User: Which surface of the target, a divalent cation tolerance protein from Pseudonocardiaceae, does this nanobody cover?
Target: MVVHLLVTTTTPNRESGANLATSALSAHLAATSQLIGPLDSFFWHLGENGTGEEWNVTFKTTDARYAELEAHIVENHPWKKPEVTAVEIVRGTDAYLRWVEEATTDRSSSG
Starting nanobody: EVQLVESGGGLVQPGGSLRLSCAASGRTSSIVFLAWFRQAPGQEREFVAGIHTSNGKTLYADSVRGRFTNSRDNSKNTLYLQMNSLRAEDTAVYYCAAIVGYDPHSLFDEEDFDYWGQGTLVTVSS

A model of the two together, with the target as the first chain:
């Protein structure tokens, strides 16, 4: 049974978010990606409340590709400790979910 | 580039006081947090005190709270550490460190700091 994932990161600007989206898709690590922003971000920062402007970047992929996608995002992220989190897509249209699987198939991987 | 230079270390008796300075130069406007760390012989560097550059909010490790005061002179780009009621356990090389730019997930770990000074030795002994 294939597990489909919605993966989320955030970036400090639109350009770095778009770069992650483009590079992940070029490597077939995700089927699609969306940017949402600018967002007001609120967080605990070095013992105090911090605020900033961020962009949310989402990816659709499978559990089979998650580890590689996570590594790709971390390696290419402008922050030292980026968010990379995943939630399971428990339902979707069959055609869409099949497309996600096909778009992220790693044909070169043997292991 | 940011350069940090510490000064003010020396030999002091237990119960005494000492004031350390950290002069920052270069692209100092990018600094968001300034801190003091210390490293005793055979120990890892540990966080001592820090200050947010935007609002002046200060933070202290529990071991120095109430004895050390962190402050900043904006006109000279200088961070100060006033150390009172010094103990033998405070003997260490004291380092100034800086975080630059927007990075929301920073902690008080050595790896989160982008720039470091060369250190100044504080010795507390009778």
């Amino acid at each position: 049974m294939v597990v489909h994932l919605l993966v989320t990161t955030t970036t400090p600007n639109r350009e770095s978010g778009a770069n992650l989206a483009t590079s992940a898709l070029s490597a077939h690590l995700a089927a699609t990606s969306q940017l949402i922003g600018p967002l007001d971000s609120f967080f605990w920062h070095l013992g105090e409340n911090g605020t900033g402007e961020e962009w949310n970047v989402t990816f659709k992929t499978t559990d089979a590709r998650y580890a590689e996608l996570e590594a790709h995002i971390v390696e290419n992220h402008p922050w030292k400790k980026p968010e990379v989190t995943a939630v399971e897509i428990v339902r979707g249209t069959d055609a869409y979910l099949r497309w996600v699987e096909e778009a992220t198939t790693d044909r070169s991987s043997s292991g | 580039e940011v350069q940090l230079v510490e000064s003010g270390g020396g030999l002091v008796q237990p119960g005494g006081s000492l004031r350390l300075s950290c002069a920052a130069s270069g692209r100092t406007s990018s600094i968001v947090f300034l801190a003091w760390f210390r490293q005793a012989p055979g120990q890892e560097r540990e966080f001592v005190a820090g200050i947010h550059t935007s609002n002046g909010k200060t933070l202290y490790a529990d071991s120095v709270r109430g004895r050390f005061t962190n402050s900043r002179d904006n006109s000279k780009n200088t961070l100060y550490l006033q150390m009172n009621s010094l103990r033998a356990e405070d003997t260490a090389v004291y380092y100034c460190a800086a975080i630059v730019g927007y990075d929301p997930h920073s902690l008080f770990d050595e790896e989160d700091f982008d720039y470091w000074g060369q250190g100044t030795l504080v010795t507390v002994s009778s």

Model: It covers strands and a loop bearing Phe43, His45, Leu46 and Glu48, plus the loop from Trp79 to Pro82. All structures and binding effects here are computed predictions, not laboratory measurements. Numbering runs sequentially along each chain, without an antibody scheme.

User: Call the best design so far the template. Binder residues Phe33, Leu59 and Ser106 touch target Leu46, while Pro104 rests on target Phe43 and Trp79. Weaker or stronger with Phe33Leu+Leu59Asn+Pro104Tyr+Ser106Gly?

Model: Much weaker, by prediction, with no reliable pose. Less cover for Leu46 or crowding at 104 could be responsible.

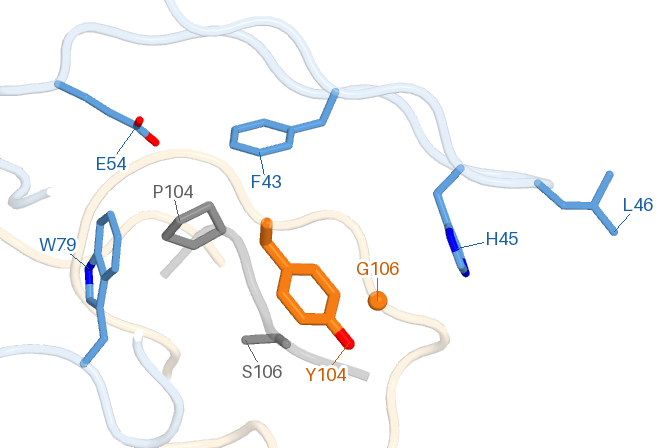
Pro104Tyr and Ser106Gly near target Phe43, Leu46 and Trp79, with old side chains gray, new ones orange and target residues blue. Here and below, any dashes link polar atoms that lie close in one sampled model; the discussion ignores those that don't recur across predictions.

User: Tyr102 contacts target Phe43, Gly52, Glu54 and Trp79; Leu107 grazes Leu46 and Lys81. What affinity change is expected for Tyr102Trp+Leu107Tyr?

Model: A predicted decrease. Trp102 keeps Phe43 and Trp79 but loses Gly52 and the Glu54 hydrogen bond, and salt bridges to target Lys80 and Lys81 drop away. The larger rings may shift CDR3.

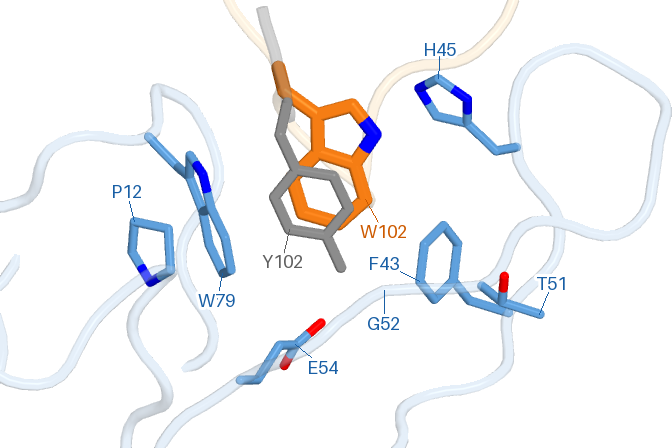
Tyr102Trp near target Phe43, Glu54 and Trp79.

User: Asn55 hydrogen-bonds to target Glu48, Leu107 and Phe108 border Leu46, and Asp114 pairs with Lys80. How would Asn55Arg+Leu107Phe+Phe108Tyr+Asp114Gln fare?

Model: Likely far worse than the template. No dependable complex emerges, though removing the charge facing Lys80 plausibly contributes.

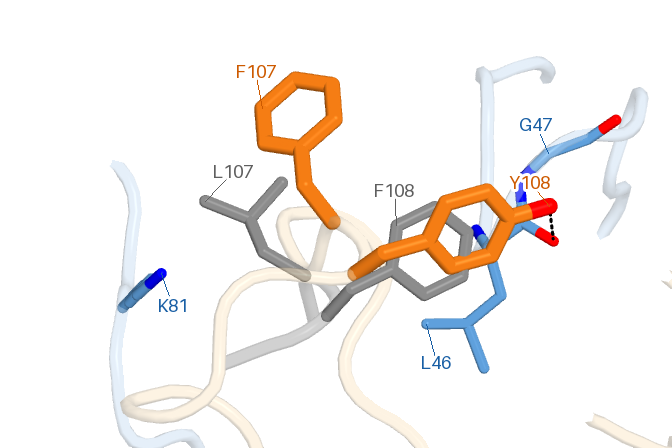
Phe108Tyr and Leu107Phe near target Leu46 and Lys81.

User: Is Asn55Asp+Ser106Gly, changing those partners of Glu48 and Leu46, a poorer binder?

Model: Yes, far poorer in the model, and its placement is uncertain. Aspartate may repel Glu48, and glycine may loosen CDR3.

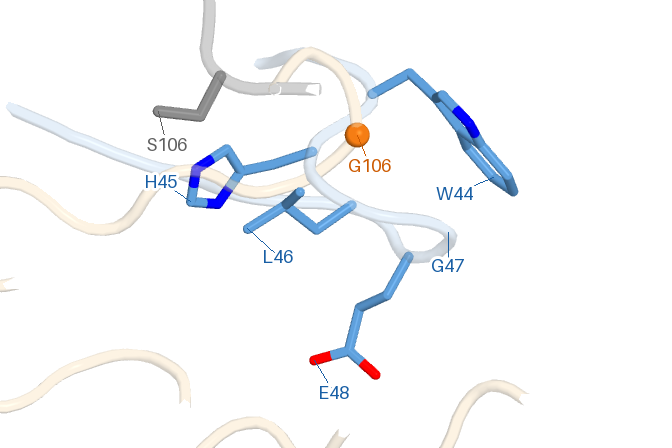
Ser106Gly near target Leu46, overlaid on the template's pose.

User: His105 touches target Trp79, Lys81 and Pro82. Rank Phe33Met+Asn55Tyr+His105Tyr+Phe108Tyr, which also alters the Leu46 and Glu48 contacts, against the template.

Model: The template is predicted to bind far more strongly. Without a trustworthy pose for this mutant, the cause stays open.

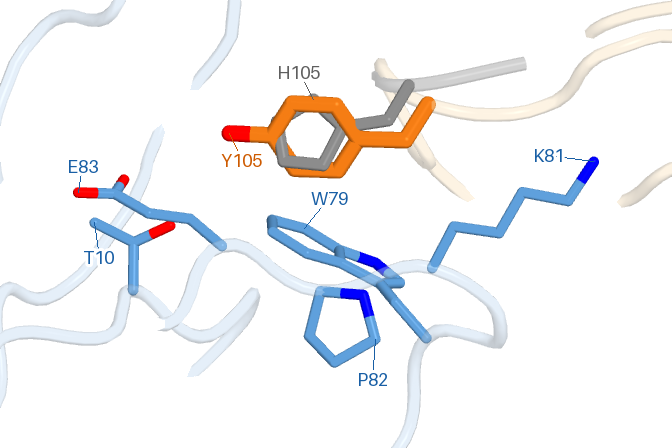
His105Tyr near target Trp79, Lys81 and Pro82.

User: Does Leu59Phe+His105Gly+Phe108Leu+Asp114Ile, at positions touching Leu46, Trp79 and Lys80, make a better binder?

Model: No, a much worse one is predicted, with no settled pose. Losing the histidine ring and the aspartate charge probably weakens the hold on the Trp79 loop.

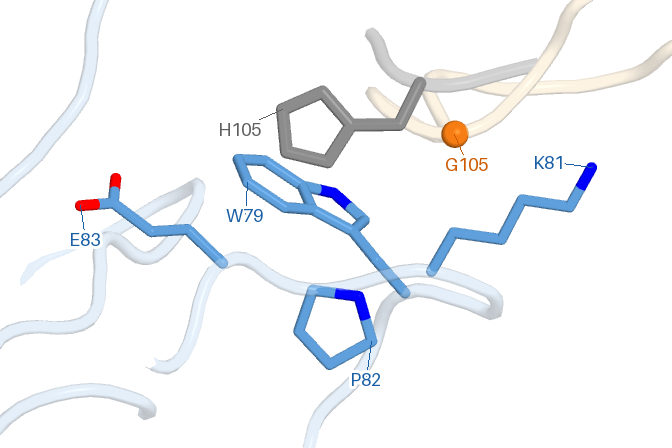
His105Gly near target Trp79 and Pro82, overlaid on the template's pose.

User: Tyr102's backbone bonds to target Trp79, and Phe108 lies against Leu46. Weaker or stronger with Tyr102Pro+Phe108Leu?

Model: Far weaker, the model suggests, and it cannot place the mutant confidently. Proline lacks both an aromatic ring and a backbone NH, which may matter here.

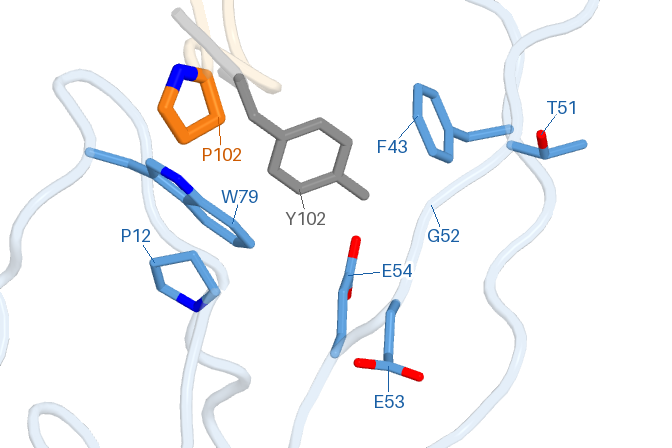
Tyr102Pro near target Phe43 and Trp79, overlaid on the template's pose.

User: His52 touches target Leu46 and Glu48, Tyr102 bonds to Glu54, and Ser106 and Leu107 border Leu46. What is expected of His52Arg+Tyr102Phe+Ser106Ala+Leu107Ser?

Model: An increase in predicted affinity, making this the template. Arg52 forms a salt bridge with Glu48 and hydrogen-bonds to His45. Phe102 lies against Phe43 and His45, Ala106 keeps Leu46, and Ser107 bonds to Lys81. These contacts apparently outweigh the lost Glu54 bond and several lysine salt bridges, though no substitution earns the credit alone.

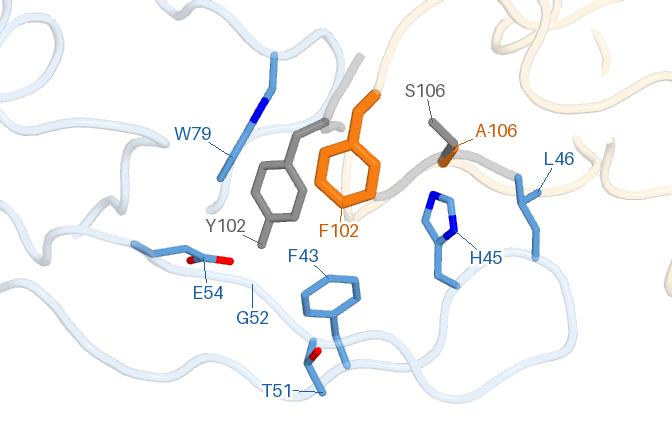
Tyr102Phe and Ser106Ala near target Phe43, His45 and Leu46.

User: With Arg52 holding Glu48 and His45, and Pro104 on Phe43 and Trp79, how would Arg52Asn+Pro104Val fare?

Model: Likely much worse, with no credible pose. Asparagine is short and uncharged, and valine may relax a bend that proline imposes.

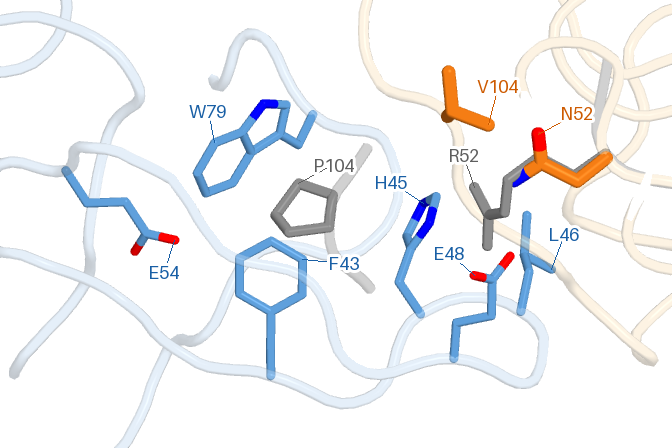
Arg52Asn and Pro104Val near target Glu48, Phe43 and Trp79, overlaid on the template's pose.

User: Lys57, like Arg52, touches target Glu48; Phe33 meets Leu46, and Pro104 meets Trp79. Is Phe33Asp+Arg52Lys+Lys57Arg+Pro104Tyr poorer?

Model: Yes, far poorer by prediction, and without a clear binding mode. A charge beside nonpolar Leu46 is one suspect, the replaced proline another.

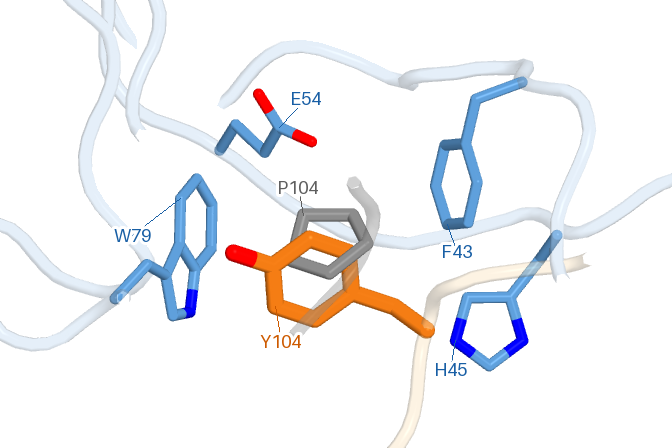
Pro104Tyr near target Phe43 and Trp79, overlaid on the template's pose.

User: Val32 has no steady contact, Arg52 and Lys57 flank Glu48, and Asp109 brushes Lys81. Which binds more strongly, Val32Ile+Arg52His+Lys57Arg+Asp109Arg or the template?

Model: Neither; the predictions look equivalent, so the template stays. His52 gives up the Glu48 salt bridge while Arg57 makes one, suggesting that either position can supply the charge.

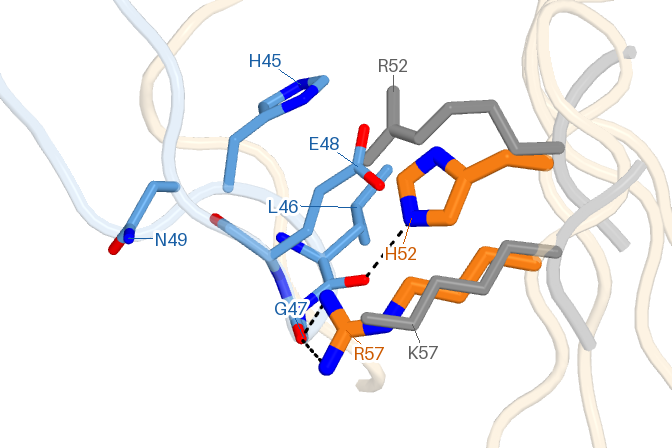
Arg52His and Lys57Arg near target Leu46, Gly47 and Glu48.

User: Phe33 touches target Leu46 and Lys57 touches Glu48, while Gly101 and Glu110 have no regular partner. Does Phe33Tyr+Lys57Asn+Gly101Ile+Glu110Pro improve binding?

Model: Yes, it is predicted to, and it becomes the template. Tyr33 stays on Leu46, Asn57 hydrogen-bonds to Glu48, and Ile101 grazes target Pro78. Pro110 makes no lasting contact, but it and Ile101 might stiffen CDR3.

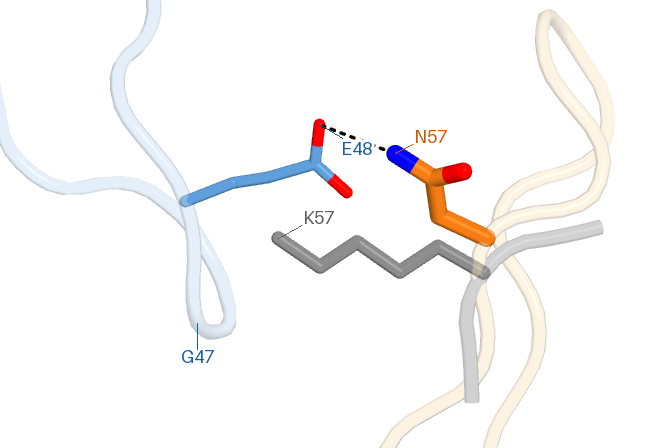
Lys57Asn near target Gly47 and Glu48.

User: Asn57 bonds to Glu48, and Asp103 contacts target His45, Trp79 and the backbone of Lys80 and Lys81. Weaker or stronger with Asn57Thr+Asp103Asn?

Model: Weaker, as modelled. Thr57 still bonds to Glu48, but Asn103 loses the bonds to the lysine backbones. A carboxylate probably suits their NH groups better than an amide does.

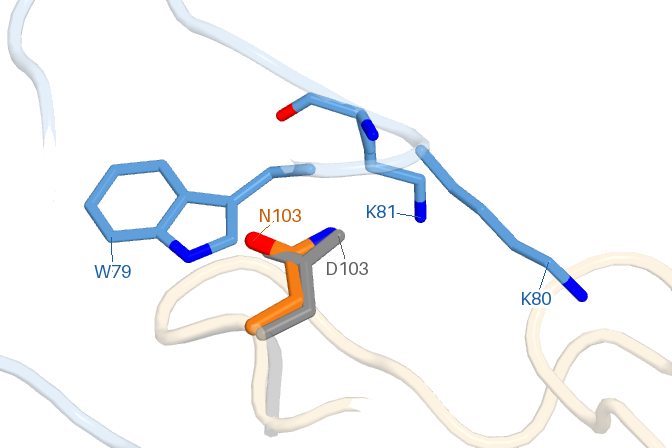
Asp103Asn near target Trp79, Lys80 and Lys81.

User: Arg52 pairs with Glu48, Asp103 and Pro104 touch Trp79, and Asp109 skims Lys81. What is expected of Arg52Ser+Asp103Glu+Pro104Tyr+Asp109Asn?

Model: A large predicted decrease. The mutant finds no convincing position, perhaps because both target loops lose partners together.

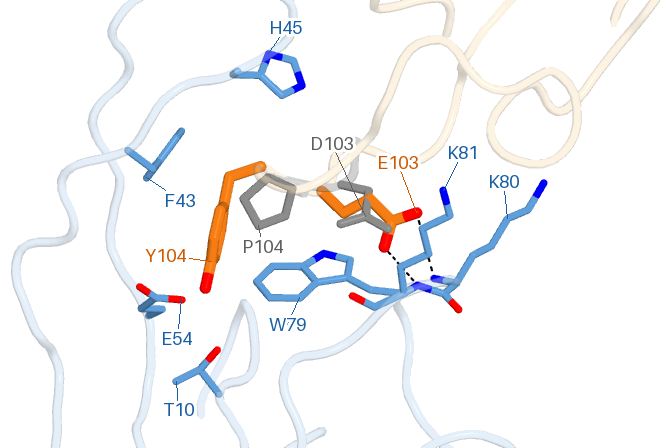
Pro104Tyr and Asp103Glu near target Phe43, Trp79 and Lys80.

User: Arg52 and Asn57 both engage Glu48. How would Arg52Phe+Asn57His fare?

Model: Likely worse. His57 preserves a hydrogen bond to Glu48, and Phe52 lies against His45, Leu46 and Glu48. That packing apparently cannot replace arginine's charge and hydrogen bonds.

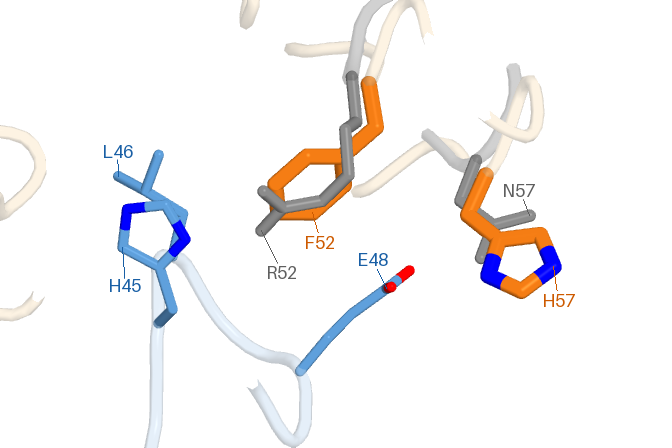
Arg52Phe and Asn57His near target His45, Leu46 and Glu48.

User: Pro104 and His105 cover Trp79, Ser107 bonds to Lys81, and Phe108 meets Leu46. Is Pro104Met+His105Gln+Ser107Gln+Phe108Met poorer?

Model: Yes, the prediction is much poorer, with the pose unresolved. Swapping rings for flexible chains may cost CDR3 its shape.

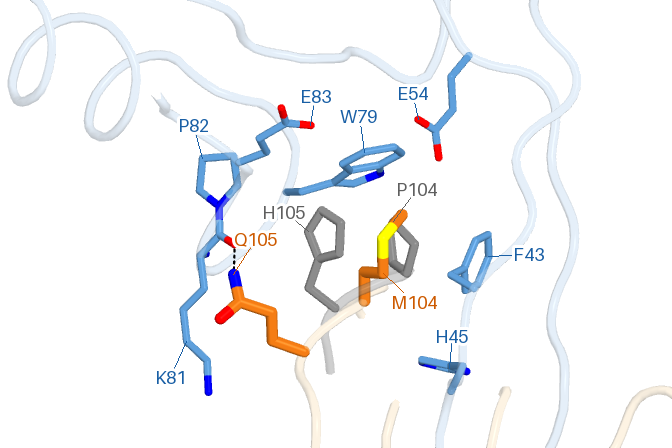
Pro104Met and His105Gln near target Phe43, Trp79 and Pro82.

User: Asn55 contacts Glu48, Pro104 Phe43, Ser107 Lys81, and Asp114 Lys80. How does Asn55Ser+Pro104Tyr+Ser107Arg+Asp114Ser rank?

Model: The template appears far stronger in the model. The mutant's pose is unreliable, but adding positive charge and removing negative charge near the lysines could hurt.

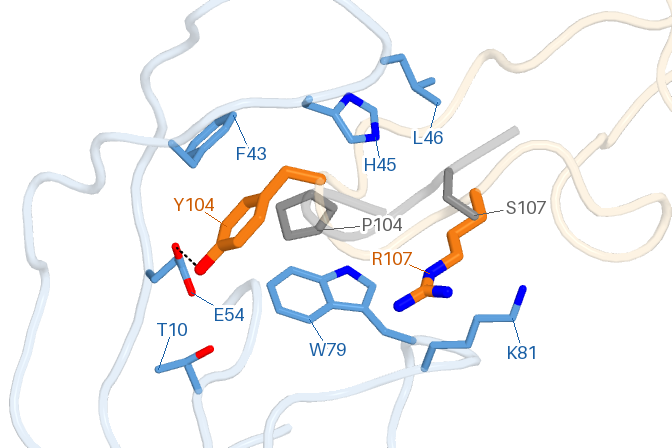
Pro104Tyr and Ser107Arg near target Phe43, Trp79 and Lys81.

User: Asp103 bonds to the lysine backbones, and Phe108 touches Leu46. Does Asp103Met+Phe108Met make a better binder?

Model: No, a far worse one by prediction. Met108 still reaches Leu46, and Met103 lies against Trp79 and Lys80, but the bonds to the lysine backbones vanish. As with Asn103, the missing carboxylate is a likely cause.

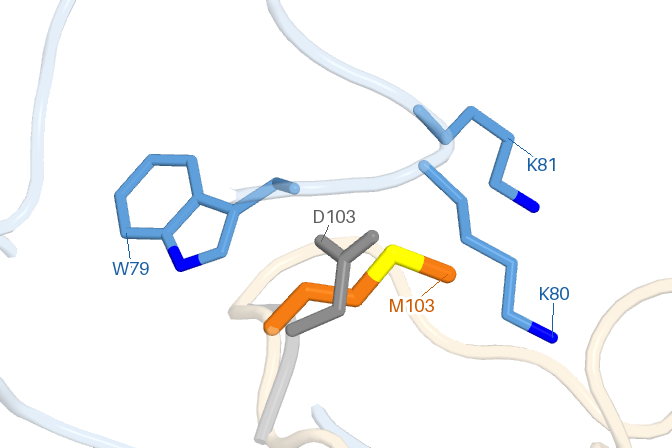
Asp103Met near target Trp79, Lys80 and Lys81.

User: Val32 has no stable contact, and Phe102 touches target Phe43 and His45. Weaker or stronger with Val32Ile+Phe102Tyr?

Model: Stronger, by prediction, so both substitutions are kept. Ile32 gains no steady partner, and Tyr102 touches only His45, so the contacts do not explain the gain.

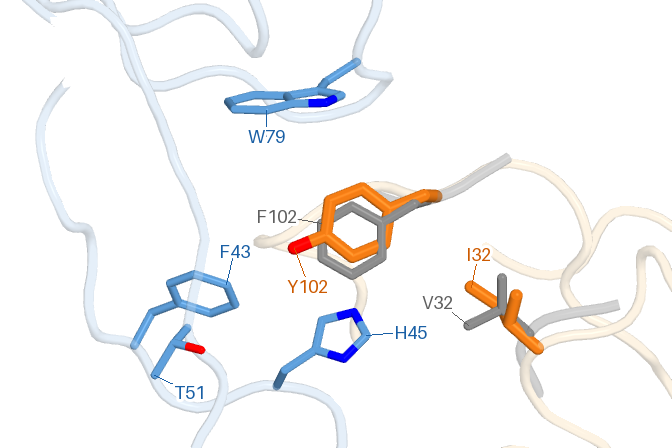
Phe102Tyr and Val32Ile near target Phe43 and His45.

User: Which design is best overall?

Model: That last mutant, predicted to bind far better than the start, with moderate confidence in its interface.
Final nanobody: EVQLVESGGGLVQPGGSLRLSCAASGRTSSIIYLAWFRQAPGQEREFVAGIRTSNGNTLYADSVRGRFTNSRDNSKNTLYLQMNSLRAEDTAVYYCAAIVIYDPHASFDPEDFDYWGQGTLVTVSS

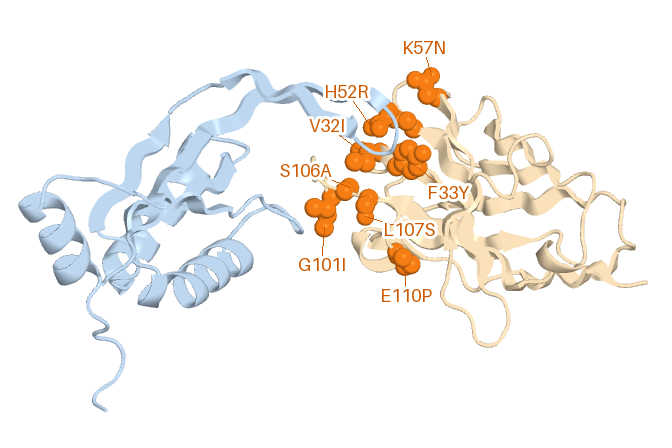
The final complex, with the target pale blue, the binder pale orange and side chains differing from the start as orange spheres.

User: What does this target want from a binder?

Model: The predictions favor largely nonpolar cover for target Leu46, from binder Tyr33, Ile99, Ala106 and Phe108. Target Glu48 suits a positive charge and hydrogen-bond donors, supplied by Arg52, Asn55 and Asn57, while His45 meets Arg52 and the ring of Tyr102. On the other loop, Asp103 bonds to the lysine backbones, Pro104 and His105 cover Trp79, and Ser107, Asp112 and Asp114 give the lysines polar or acidic partners.

The predictions argue against removing the carboxylate at 103 or leaving Glu48 without a cationic partner. Every mutant replacing Asn55, Pro104, His105 or Phe108 also fares far worse, so these are best retained, although none is ever changed alone.